# Nanobody changes against a TIGR03067 domain-containing protein

The target is a TIGR03067 domain-containing protein from Spirochaetia.

Target sequence: MGGGPQSDQETPLVPVPESLEERYLGHWSQGEDSECSISLIIERNDAGELTFRLSGARTAVSGHANATEQWIYLDEVASANFDASAGVLVFRNQGGPDNEPAISECDEKVIVLVPGKR

Starting nanobody, numbered sequentially rather than by an antibody scheme: EVQLVESGGGVVQPGGSLRLSCAASGSTEDILVMAWYRQAPGKQRELVALINSKNKTYSADSVKGRFTISRVNAKDTVYLQMNSLRPEDTALYYCYMIALYPDDFYFYWGQGTLVTVSS

A model of the two together, with the target as the first chain:
Amino acid sequence: MGGGPQSDQETPLVPVPESLEERYLGHWSQGEDSECSISLIIERNDAGELTFRLSGARTAVSGHANATEQWIYLDEVASANFDASAGVLVFRNQGGPDNEPAISECDEKVIVLVPGKR
Amino acid sequence: EVQLVESGGGVVQPGGSLRLSCAASGSTEDILVMAWYRQAPGKQRELVALINSKNKTYSADSVKGRFTISRVNAKDTVYLQMNSLRPEDTALYYCYMIALYPDDFYFYWGQGTLVTVSS
């Protein structure tokens, strides 16, 4: 149950997994959409901890991230699921306890983020 | 259980057009995203186009202006209209779907439909 292919016997659709945190590093974006545009940057700070910067047209928030094999948690702001077979982050745009959107200018519950060149 | 069935692949000359379709069958779920990926021989699978539940779309730079993703009112079928096809568009094209069931994402792949663009 959950993301990804059913069986270990299938030919891998993506490379063999890297370290848990390495898969999340970099720039992730929804492409250029004037109504809803999201940029998520996952980096390490000087102490080696995962951090994030999440930006929309009117929203900017940063903080610490906590990664598992399948999920990255962006403080209490948001979470995203990593689908290794598709190479994307599936960003859950459901905010904190009141289900308020993490990026309020986007009304989608889920936003697919692809690796960005920038 | 949901199954994705692609169709519409075939052989076409450069400059031609094809329309791929993907139908989702099985249990009704909250379908959040449907997308097309492709994998050419010797290359990694890449996202081609995506459409979400609000009919917002994304297309990879390599296909912008040539490929259009759309879906019908039933929300269980997605199309990829491919125009001005080039030999580098030759690939196995996969349908991909993301569904949300209470607190978990479910990811589904089709088995693929082959598109060959050659003179």

All structures and binding outcomes here are computer predictions, not measurements.

## The CDRs at the target's strands

Q: In the binder's CDR1, V33 rests against target V112. What does V33I do?

A: Predicted binding is about the same, so the starting design remains the running best. I33 still meets V112, and the binder shifts its pose. The extra methyl group seems to be accommodated without adding anything useful.

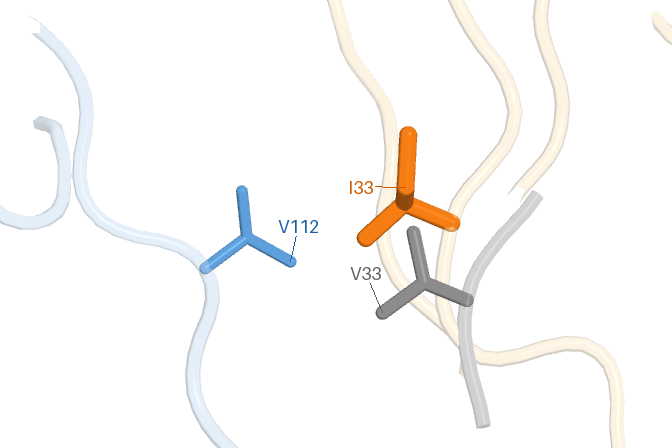
V33I beside target V112, with the old side chain in gray, the new one in orange and the target in blue. The close-ups each come from a single predicted structure, whose polar contacts are dashed; the text counts only contacts that most of the models share.

Q: Binder L50, in CDR2, also lies against target V112. How does L50N fare?

A: Predicted binding is far weaker, and the change is dropped. The variant cannot be placed reliably on the target, so its contacts are unknown. A polar amide may suit these nonpolar surroundings poorly, either at the interface or within the nanobody itself.

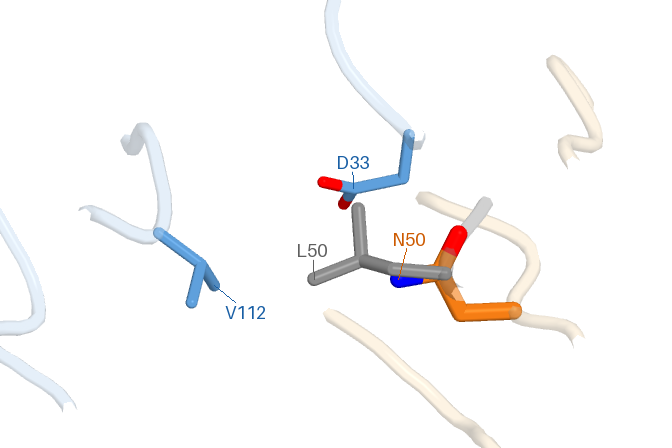
L50N with target D33 and V112.

Q: In CDR3, binder F105 spreads across target W71, N81, V90, R92 and V110. What happens with F105L?

A: This change is expected to help, and the variant becomes the running best. The pose shifts, leaving L105 against V90 and R92. Since leucine touches less of the target, the benefit may come from a smaller side chain letting the whole binder settle differently.

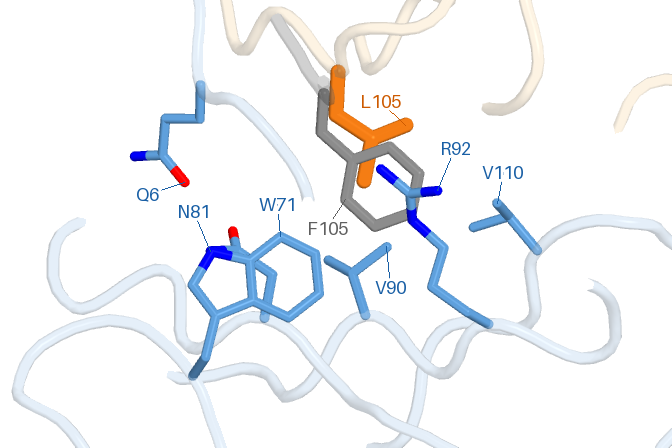
F105L among target W71, N81, V90, R92 and V110.

Q: Binder D30 forms a salt bridge with target K109, L50 contacts target V112, and Y58 grazes target Q30. What comes of D30T/L50V/Y58F?

A: Together the changes weaken predicted binding, and none is kept. T30 and V50 make no lasting contact, while F58 lies against target G31. Losing the charge pair or shortening the side chain at 50 could be responsible, but this variant cannot separate the effects.

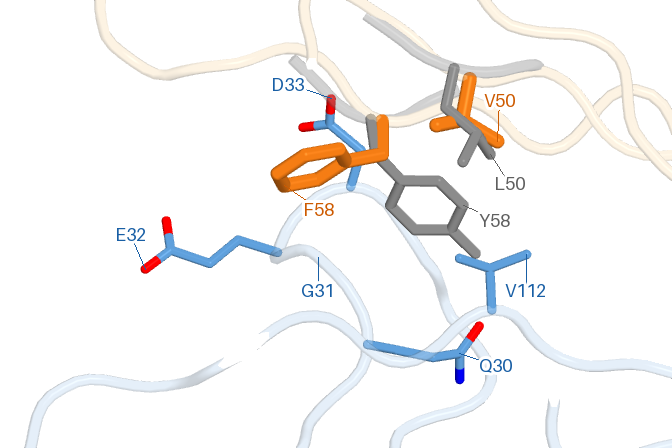
Y58F and L50V with target Q30, G31, E32, D33 and V112.

## CDR3 and the neighboring loops

Q: Binder D104 sits in CDR3 with no consistent partner on the target. Does D104N matter?

A: It makes little difference to predicted binding, and the running best keeps D104. N104 finds no regular partner either, which suggests that the negative charge here contributes little to the interface.

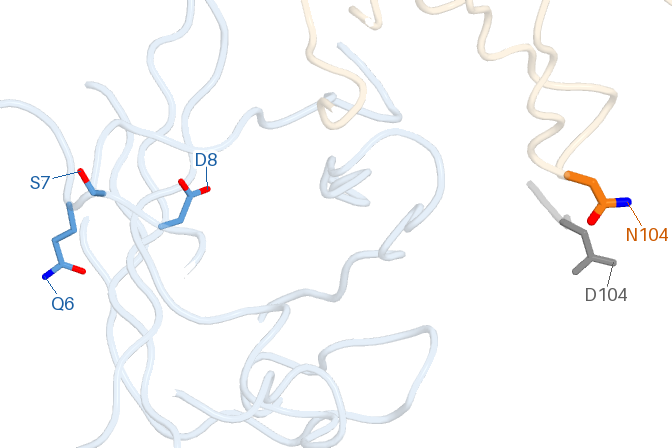
D104N near target Q6, S7 and D8.

Q: What if that same unengaged binder aspartate takes the opposite charge, as D104R?

A: Predicted binding again holds level, and the change is not adopted. R104 brushes target S7, D8 and Q9, while binder L105 picks up target V110. With negative, neutral and positive residues faring alike, position 104 appears to be peripheral.

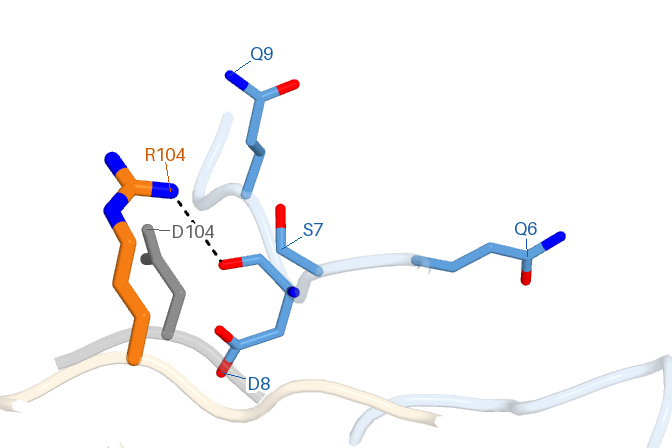
D104R with target Q6, S7, D8 and Q9.

Q: Binder L32 leans on target V110, Y58 just reaches target Q30, and I98 sits against target V90. What is the effect of L32T/Y58K/I98A?

A: The combination is expected to hurt badly, and the running best stands. No dependable bound arrangement emerges. Trimming two hydrophobic side chains that cover the target's strand valines is a plausible cause, although the new lysine may contribute too.

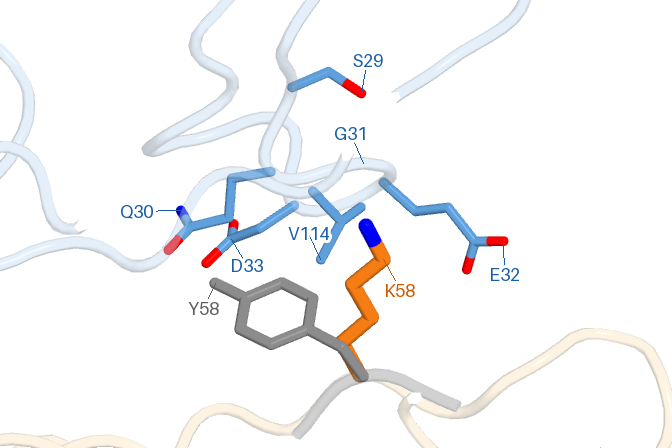
Y58K with target Q30, G31, E32, D33 and V114.

Q: Binder L105 contacts target V90 and R92. How does a charged replacement, L105E, compare?

A: Predicted binding is roughly unchanged, so leucine stays. In a shifted pose, E105 still contacts V90, hydrogen-bonds to target N81 and forms a salt bridge with R92, while binder L50 leaves target V112. The new polar bonds may only repay the cost of taking a carboxylate out of water.

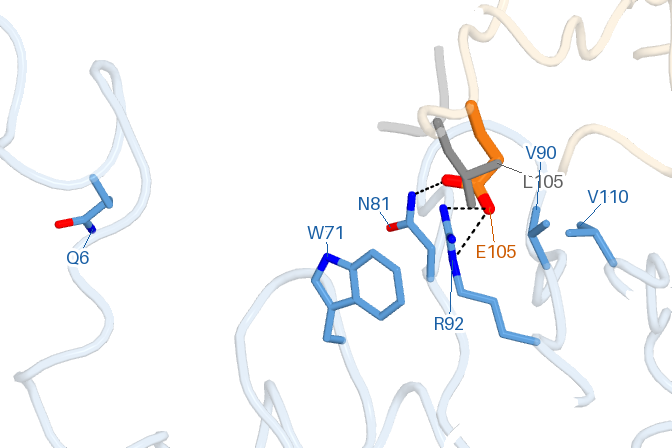
L105E among target W71, N81, V90, R92 and V110.

Q: Binder N52 skims target E108, K54 contacts E108 and forms a salt bridge with target D107, and F107 covers target D83 and V90. What does N52L/K54S/F107Y do?

A: Predicted binding is much weaker, and all three changes are discarded. The pose is too uncertain for new contacts to be read. Serine cannot replace the lysine's charge, and tyrosine's hydroxyl may fit poorly near D83, but no single change can be blamed.

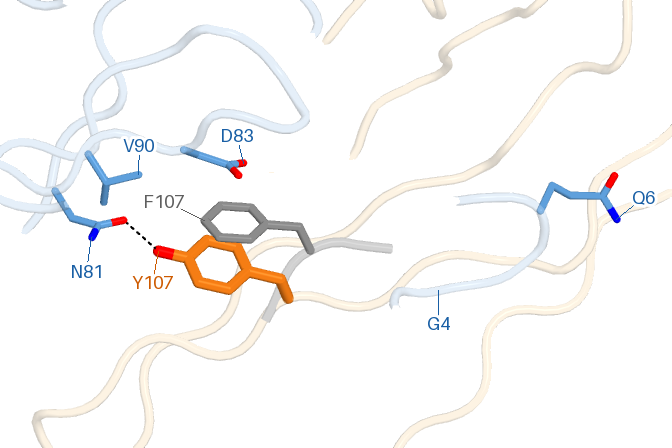
F107Y near target N81, D83 and V90.

Q: What happens when the binder's F107 ring, lying over target D83 and V90, is replaced alone in F107Q?

A: The change is expected to hurt, and F107 is retained. Q107 hydrogen-bonds to target N81 but gives up the packing on D83 and V90. That bond apparently cannot make up for the broad surface of the ring.

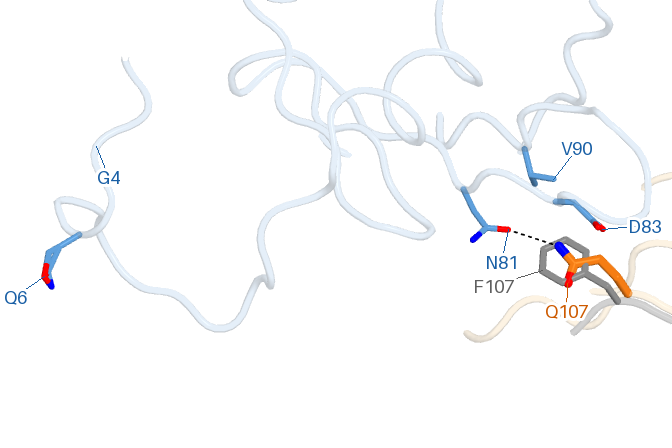
F107Q near target N81, D83 and V90.

## Around target V90, V110 and V112

Q: Binder V33 still rests on target V112. What follows from V33A?

A: Predicted binding is stronger, and V33A joins F105L in the running best. A33 only grazes V112, and the pose shifts: binder I98 gains V112, L105 gains target N81, and L50 loses V112.

Since isoleucine at 33 makes no difference and alanine is favored, the smaller residue may leave room for its neighbors to seat better. The result also suggests that the cost of L50N involves more than a lost V112 contact.

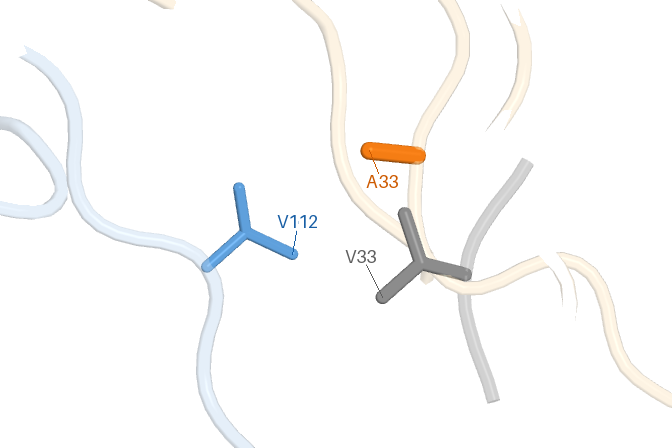
V33A beside target V112.

Q: In this running best, binder F107 continues to cover target D83 and V90. How does F107L fare?

A: It weakens predicted binding and is set aside. L107 keeps D83 but loses V90, although binder L32 and A33 now lie against target V112. Taken with F107Q, this suggests that hydrophobicity alone is not enough and that the ring's reach to V90 matters.

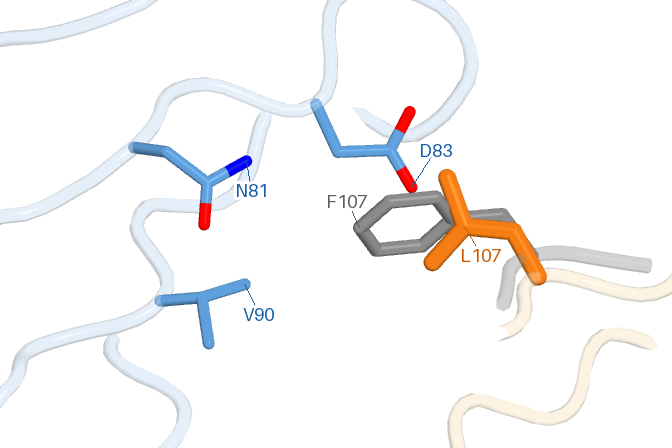
F107L with target N81, D83 and V90.

Q: Binder T57 has no regular target partner, L100 contacts target V110, and F107 lies on target D83 and V90. What about T57Y/L100Y/F107L?

A: Predicted binding is far weaker, leaving the running best as it is. Y57 remains unengaged, Y100 only brushes target R92 and V110, and L107 again misses V90. F107L is unfavorable alone, and poorer packing at 100 may add to the loss, though a role for Y57 cannot be excluded.

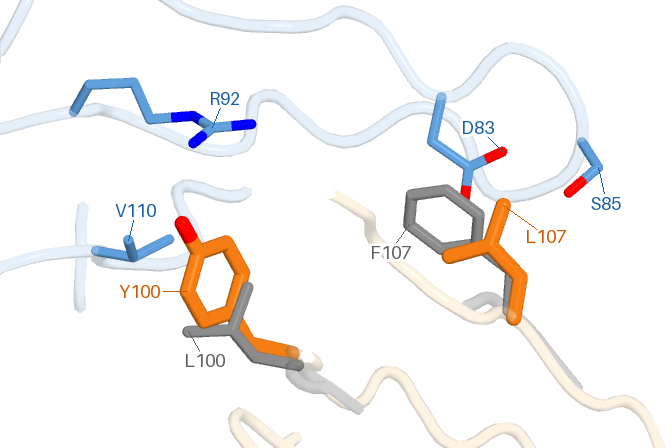
F107L and L100Y with target D83, S85, R92 and V110, the old binder overlaid on the new pose.

## The target's loops and the R92 region

Q: Binder D103 makes glancing contact with target R92 and K109. What does D103Q bring?

A: It is expected neither to help nor to hurt, and D103 stays. Q103 hydrogen-bonds to R92 through its backbone, and binder Y58 settles against target G31. A backbone bond needs no particular side chain, which may be why glutamine offers no advantage.

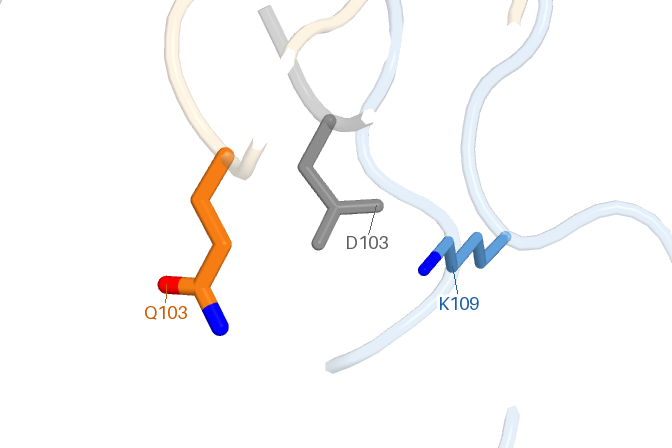
D103Q near target K109.

Q: Binder L32 contacts target V110, while N52 and T57 in CDR2 have no stable hold on the target. How does L32V/N52S/T57I compare?

A: Predicted binding is stronger, and all three changes enter the running best. V32 keeps V110, S52 stays unengaged, and I57 makes a backbone-to-backbone hydrogen bond with target E32. Binder K56 gains a hydrogen bond to target Q30 and a salt bridge with target E108, and binder L105 regains target R92.

CDR2 may now sit better against the target's loops, but the gain cannot be assigned to any one change.

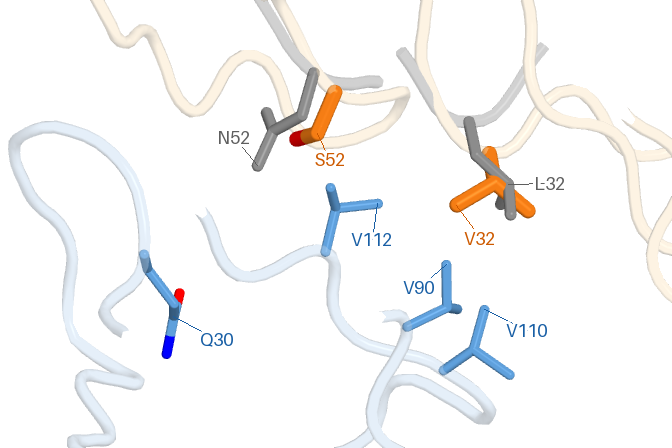
L32V and N52S with target Q30, V90, V110 and V112.

Q: Binder P102, in CDR3, lightly touches target K109. What is the effect of P102S?

A: Predicted binding stays about where it is, and proline is kept. S102 has no persistent target contact. Neither the light touch on K109 nor proline's rigidity seems important here.

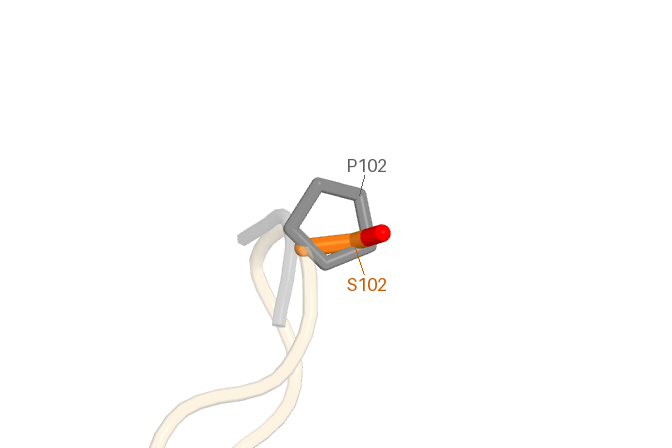
P102S, with no target residue near enough to draw.

Q: The backbone of binder I57 hydrogen-bonds to that of target E32. What happens with I57L?

A: There is no clear change in predicted binding, so I57 remains. L57 has no sustained contact with the target. The contacts do not explain why this costs so little, though it suggests that the E32 backbone bond is dispensable.

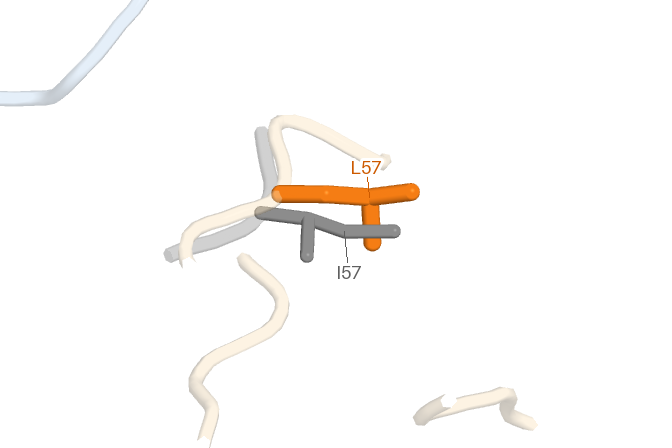
I57L, with no target residue within drawing range.

Q: Binder Y96 hydrogen-bonds to target D83 and lies against D83, A86 and V88. The backbone of binder D103 bonds to target R92, and L105 contacts target N81, V90 and R92. What does Y96F/D103S/L105S do?

A: The set is expected to hurt and is not carried forward. F96 retains only A86, S103 preserves the backbone bond, and S105 trades packing for hydrogen bonds to N81 and R92. Binder F107 also gains contact with N81. The missing tyrosine hydroxyl and the reduced cover over V90 are both plausible causes, and this variant isolates neither.

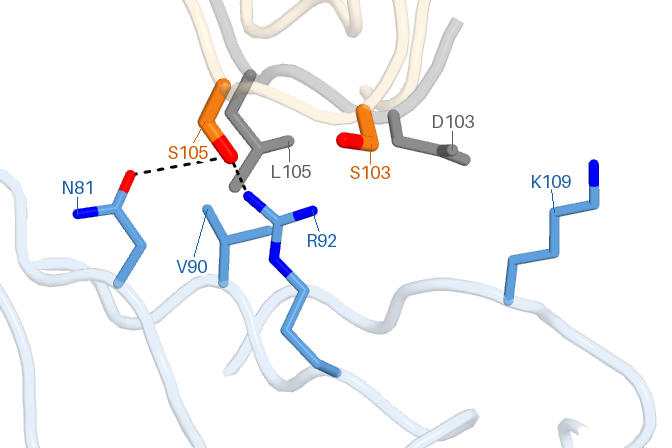
L105S and D103S with target N81, V90, R92 and K109.

## The interface as a whole

The best design overall carries L32V/V33A/N52S/T57I/F105L. Its predicted binding is far stronger than that of the starting nanobody, and its interface is modelled with confidence.

Final sequence: EVQLVESGGGVVQPGGSLRLSCAASGSTEDIVAMAWYRQAPGKQRELVALISSKNKIYSADSVKGRFTISRVNAKDTVYLQMNSLRPEDTALYYCYMIALYPDDLYFYWGQGTLVTVSS

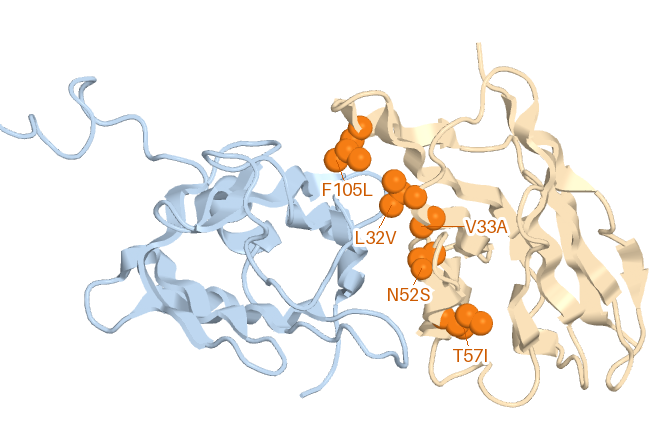
The final complex, with the target in pale blue, the binder in pale orange and the side chains that differ from the start as orange spheres.

The predictions favor a binder that covers the target's strand valines V90, V110 and V112 with hydrophobic side chains of well-matched size. Binder V32, I98, L100, L105 and F107 supply that cover, while L47 and Y58 meet target V114. Phenylalanine is preferred at binder position 107, whereas less bulk is favored at 33 (alanine) and at 105 (leucine, with glutamate doing about as well).

Polar contacts surround this patch in the modelled complex. Binder Y96 bonds to target D83, and framework Y37 and W109 bond to the target's A86 backbone and to S85, respectively. Binder lysines K54, K56 and K64 pair with the target's acidic loop residues D107, E108 and E32. These side chains look worth keeping, although none is tested alone. Binder positions 57 and 102 to 104 tolerate the single changes tried.

The predictions argue against asparagine at binder position 50, against leucine or glutamine at 107, and against combinations that strip hydrophobic cover or salt bridges. They also give no reason to trade packing on the target's valines for an extra hydrogen bond.